# Fitting a minibinder to a long hydrophobic helix

A helix offers a binder no deep pocket. At this site, on an Arc-like DNA binding domain-containing protein from Enterobacterales, leucines, isoleucines and valines alternate with small alanines and glycines, and a few charged residues border them. The chemical problem is to cover this long, uneven, greasy strip closely enough to exclude water without crowding it.

The target sequence: MATNTVNDKSKQISIRIPHDVMDGMEAVKMDGESNAGFIVTAMQDEIARRQLKESDENKLLSNLNGALEALARIEEIGTKAGENIKAIVNVAQSEIKRRQRKKSKSEPSE

The starting binder, with 63 residues and two helices: SLEENVAALLKAYDRFEEQLRRFKEAIRRGDSEGVREEFQELLRALIEVYRSYLILKRAIVSP

This is the structural model for those sequences.
């Protein structure tokens, strides 16, 4: 199935995935997203979640000042996220227009 | 499609904003159990924004 292959950018591993988990992935993954791409993204999401949870449990449960500090940090992240979202949506809208012009030019009606 | 990925990202950000509002309200009320619960939901919403962002970014570059 797979071997442990390592290069300077990635490492390959073999895993067995329950059928119901595989079915779930197929049901929700995006158009054009590979199984490997979905899995890597899911791993990145889970890593981020555990890192954030560990931090917030240590601070939030220990004092009220931790909760206020977490709020300040999350509001800053939210502001930066909004700016980044605005930028990428603009790029995506331009790309949508480019693909529509190209599609219309090369798509004759039957 | 790029249109679907844009919509998904904007929806995830709206959910994040709503969860942020709920987290602030729990803090304002001094509801310590609510603060903990709403913070966990807030983090989950933030991760969805990040995931949706990466999906859109890849969709712009891939084709």
């Amino acid at each position: 199935m797979a071997t442990n292959t390592v290069n300077d950018k990635s490492k390959q591993i073999s895993i067995r995935i329950p059928h119901d988990v595989m079915d779930g992935m197929e049901a929700v993954k995006m158009d054009g997203e590979s199984n490997a791409g979905f899995i890597v993204t899911a791993m990145q999401d889970e890593i981020a979640r555990r890192q954030l949870k560990e931090s917030d449990e240590n601070k939030l449960l220990s004092n009220l000042n931790g909760a206020l500090e977490a709020l300040a940090r999350i509001e800053e992240i939210g502001t930066k996220a909004g700016e980044n979202i605005k930028a990428i949506v603009n790029v995506a809208q331009s790309e949508i227009k480019r693909r529509q012009r190209k599609k219309s030019k090369s798509e004759p009606s039957e | 499609s790029l249109e679907e990925n844009v919509a998904a990202l904007l929806k995830a950000y709206d959910r994040f904003e709503e969860q942020l509002r709920r987290f602030k309200e729990a803090i304002r009320r001094g509801d310590s159990e609510g603060v903990r619960e709403e913070f966990q939901e807030l983090l989950r919403a933030l991760i969805e924004v990040y995931r949706s962002y990466l999906i859109l970014k890849r969709a712009i570059v891939s084709p």

Every structure and every change in binding described here is computed, not measured. Each round makes one mutation in the template, meaning the best design so far, and compares the variant with it.

## The binder's two ends and the surface near target R99

Round 1 is L2G, and due to this mutation the predicted interaction is severely undermined. Binder L2, at the start of helix 1, lies against target E95, I96 and R99, where it can cover both the isoleucine and the carbon stems of the charged residues. With glycine there, no reliable bound arrangement emerges. Glycine has no side chain and makes a helix more flexible, and either effect could contribute. The template keeps L2.

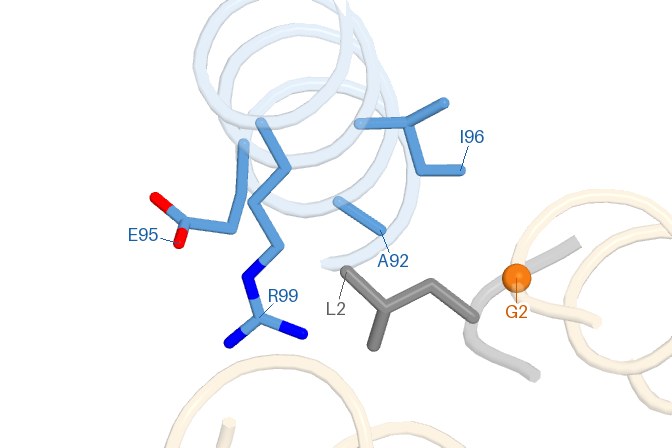
L2G beside target A92, E95, I96 and R99, with the old side chain in gray, the new one in orange and target residues in blue. Here and below, any dashes link polar atoms that lie close in one sampled model; the description keeps to bonds found in a majority of the models.

When it comes to P63V in round 2, predicted binding stays about where it was. Binder P63 ends the chain in a loop and only grazes target R99, and valine does the same. Exchanging one small nonpolar residue for another probably matters little when so little of either meets the target. The proline stays.

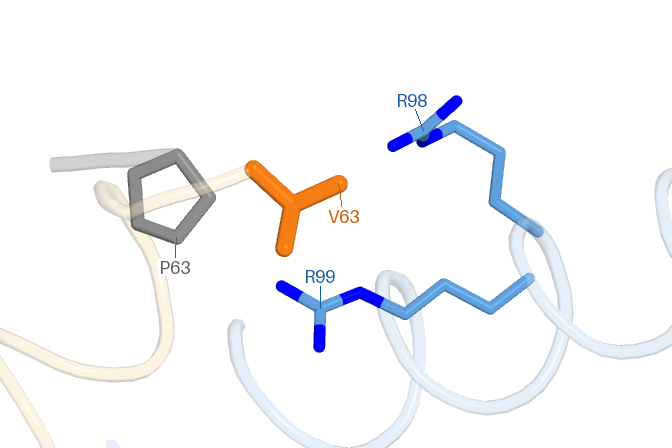
P63V near target R98 and R99.

In round 3, the V6I variant's predicted binding outperforms the template's. Binder V6, one helical turn from L2, rests on target V89. Isoleucine keeps that contact and also reaches target A92. Its extra carbon plausibly fills space over the small alanine and buries more nonpolar surface. V6I is carried into the template.

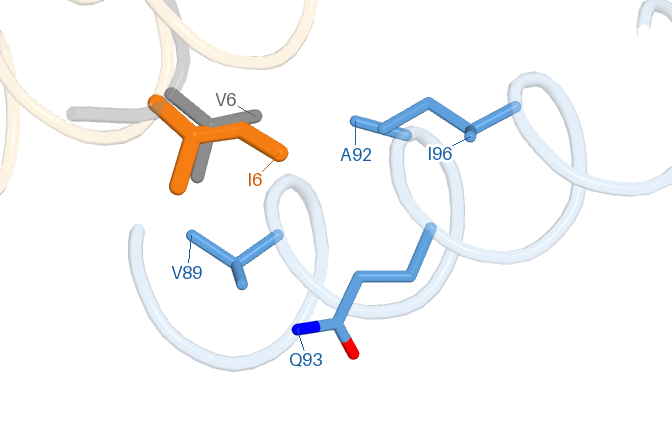
V6I among target V89, A92, Q93 and I96.

## Helix 2 and the middle of the site

Round 4 brings G34A, and this variant is predicted to bind about as well as the template. Neither glycine nor alanine at this helix 2 position makes lasting contact with the target. Elsewhere, binder K24 stops packing against target E75, with no evident cost. Alanine generally suits a helix better than glycine, but no advantage shows here, and the mutation is set aside.

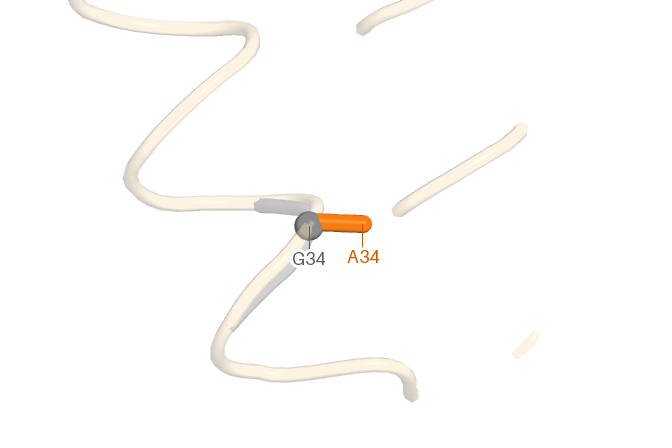
G34A, with the old binder overlaid on the new pose and no target residue close enough to draw.

When L56I is introduced in round 5, predicted binding declines sharply. Binder L56 spans target I88 and A92, whereas isoleucine holds only I88. Binder L2 also loses target R99, and binder K57 loses target I88. Leucine and isoleucine have the same atoms, but isoleucine branches closer to the backbone. That shape seems to fit poorly here and to unsettle the neighboring contacts, so L56 remains.

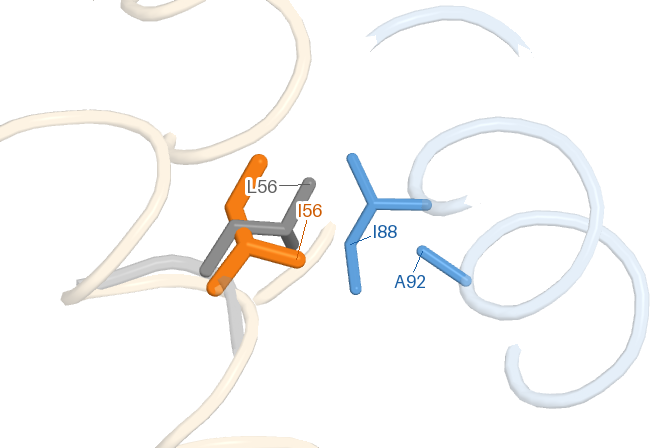
L56I beside target I88 and A92, with the old binder overlaid on the new pose.

Round 6 tries F16V, which leaves the predicted affinity badly compromised. The ring of binder F16, on helix 1, covers target I74 and G78. A glycine leaves a hollow on a helix surface, and valine appears too short to reach into it, making no lasting target contact. Binder F39 picks up target I74, but binder Y13 loses target A81 and binder L46 loses target I77. The template keeps its phenylalanine.

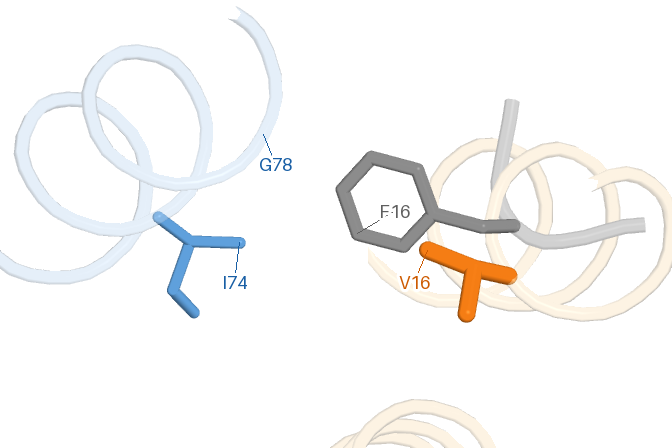
F16V facing target I74 and G78.

With Y53H in round 7, the modelled interaction is essentially undisturbed. Binder Y53, on helix 2, lies across target N84 and I88, and histidine meets the same residues. A smaller, more polar ring apparently serves this partly polar patch about equally well. The tyrosine is retained.

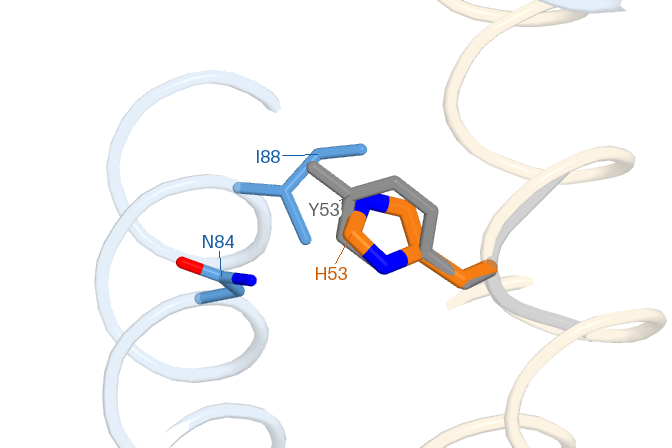
Y53H against target N84 and I88, with the old binder overlaid on the new pose.

As for K57A in round 8, predicted binding to the target gets better. Binder K57 leans on target I88, while alanine hardly reaches it, and binder P63 now settles against target R99. These contacts do not readily explain the gain. One possibility is that holding a flexible, charged lysine beside a hydrophobic residue costs more than its packing returns. K57A joins V6I in the template.

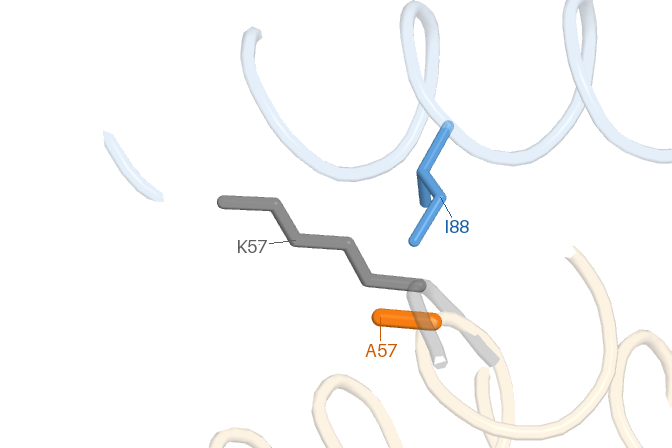
K57A next to target I88.

## Around target I85 and I88

In round 9, the L9Y variant's predicted binding falls far short of the template's. Binder L9, on helix 1, meets target I85 in a simple pairing of aliphatic side chains. With tyrosine, the complex has no trustworthy modelled arrangement, so there are no new contacts to read. The ring may be too bulky for the space, and its hydroxyl may lack a partner. L9 stays.

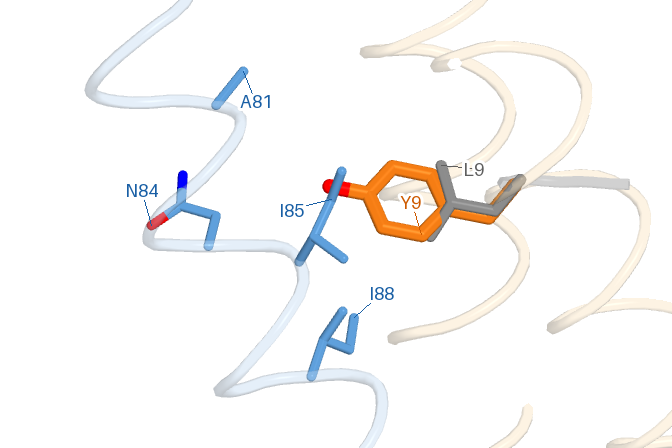
L9Y among target A81, N84, I85 and I88.

Round 10 tests I60W, and this variant is predicted to bind the target much worse. Binder I60, near the end of helix 2, nestles among target I88, V91 and A92, and its backbone forms a hydrogen bond with target R99. The tryptophan variant cannot be placed on the target with confidence. Its broad, rigid rings probably overfill a space that suits isoleucine, and the template keeps I60.

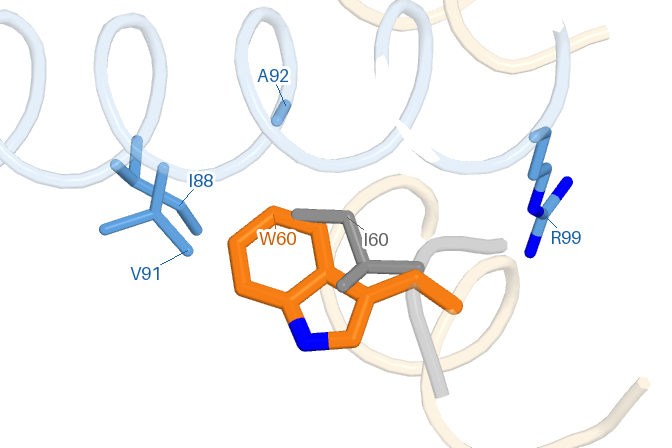
I60W surrounded by target I88, V91, A92 and R99.

When Y53F enters the template in round 11, predicted binding holds roughly steady. Phenylalanine preserves the tyrosine's contacts with target N84 and I88 and adds target I85, without a clear benefit. Taken with the histidine variant, this suggests that binder position 53 accepts different rings and has little need of the hydroxyl. The mutation is not carried forward.

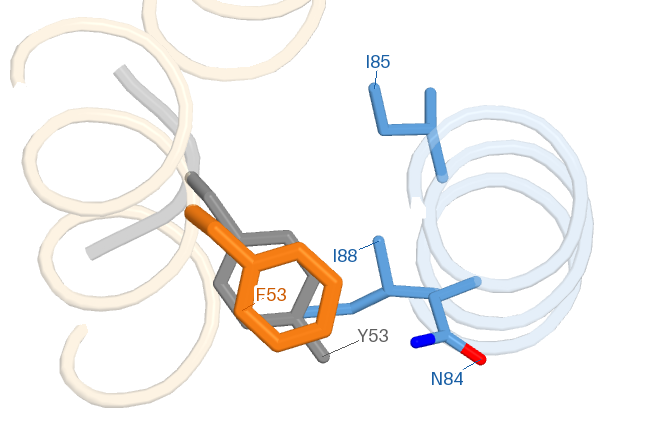
Y53F beside target N84, I85 and I88.

## Along helix 1 and out to the tail

Round 12 makes K24R, and the predicted affinity is largely unaltered. Binder K24 lies against target L71 and E75 and forms a salt bridge with the glutamate. Arginine keeps the bridge and the L71 contact, though it no longer packs against E75, and binder F39 slips off target A70. Both side chains offer a carbon stem with a positive tip, which may be why they perform alike. K24 remains.

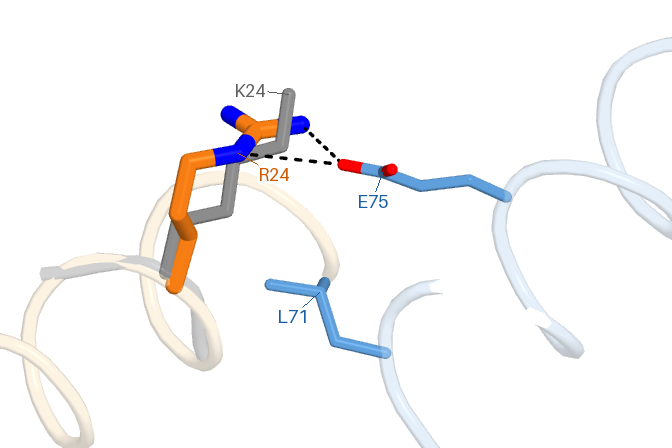
K24R alongside target L71 and E75.

E18Q, in round 13, leaves the computed interaction much as it was. Binder E18 sits on helix 1 without any persistent target contact, and so does glutamine. Removing a negative charge outside the interface seems to matter little, and the template is unchanged.

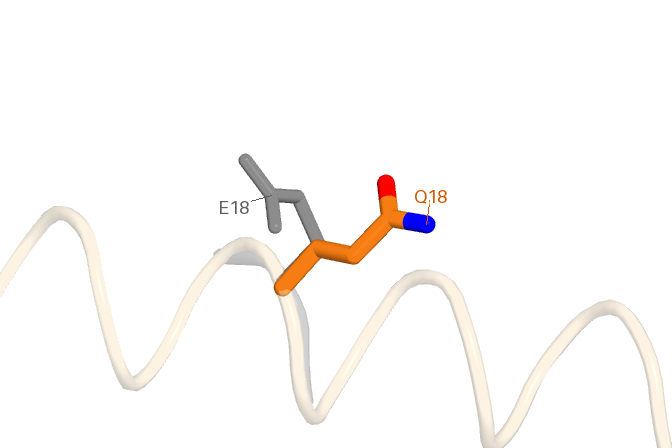
E18Q, with no target residue near enough to be shown.

With Y13F in round 14, predicted binding again stays about level. Binder Y13 covers target A81, G82 and I85 and forms a hydrogen bond to the backbone of target G78. Phenylalanine gives up that bond but keeps the packing, so the ring probably supplies most of this residue's value. An interface hydrogen bond often just repays the cost of taking its partners out of water. Y13 is kept.

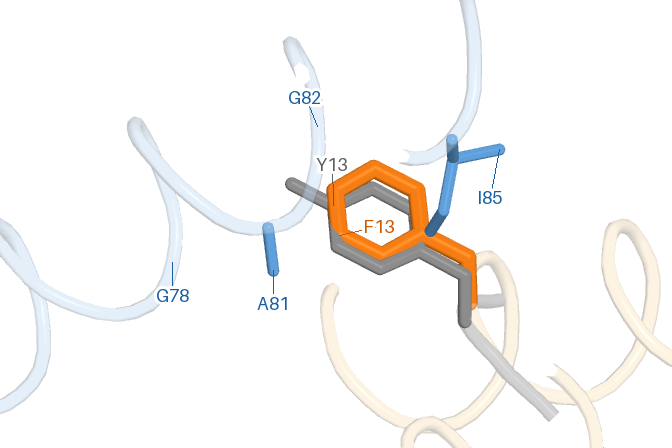
Y13F over target G78, A81, G82 and I85.

In round 15, the I6M variant's predicted binding parallels the template's. Binder I6 contacts target V89 and A92, while methionine holds V89 and trades A92 for Q93. This refines the reading of round 3: the benefit may come from reaching farther than valine does, with no strict need to touch A92. The isoleucine stays.

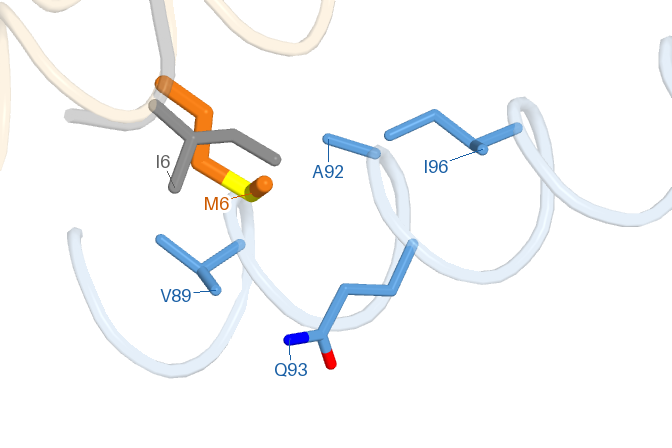
I6M among target V89, A92, Q93 and I96.

Round 16 introduces P63W, and this variant is expected to bind about the same as the template. Binder P63 rests against target R99 in the current template, whereas tryptophan finds no stable target contact. Losing that contact has no clear cost, which makes it an unlikely explanation for the gain from K57A. The proline is retained.

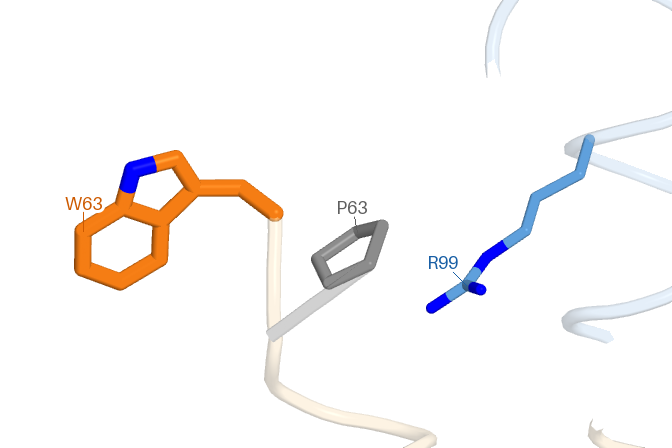
P63W near target R99.

## What the target asks of a binder

The best design carries V6I and K57A. It is predicted to bind far better than the starting binder, and its interface is modelled with confidence.

Its sequence: SLEENIAALLKAYDRFEEQLRRFKEAIRRGDSEGVREEFQELLRALIEVYRSYLILARAIVSP

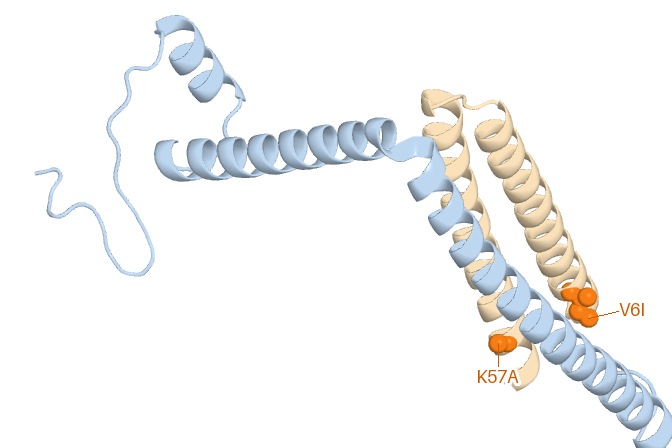
The whole final complex, with the target in pale blue, the binder in pale orange and the side chains changed by V6I and K57A as orange spheres.

The predictions favor closely fitted hydrophobic side chains along the target helix. On binder helix 1, these are L2 against target E95, I96 and R99, L9 against target I85, and the F16 ring over target I74 and G78. On helix 2, binder L56 and I60 share the surface around target I88 and A92. Binder position 6 does better with isoleucine or methionine than with valine, and position 57 does better with alanine than with lysine.

Other binder positions allow more choice. Position 13 takes tyrosine or phenylalanine, position 53 takes either of those or histidine, and position 24 pairs with target E75 through lysine or arginine. The mutations tried at 18, 34 and 63 make little predicted difference. Binder F23, I27, L42 and L46 extend the hydrophobic contact, but their preferences are untested.

The changes to avoid, according to the predictions, are those that spoil the close fit: cutting binder L2 to glycine or F16 to valine, putting tyrosine at 9 or tryptophan at 60, or moving the branch point at 56 by replacing leucine with isoleucine.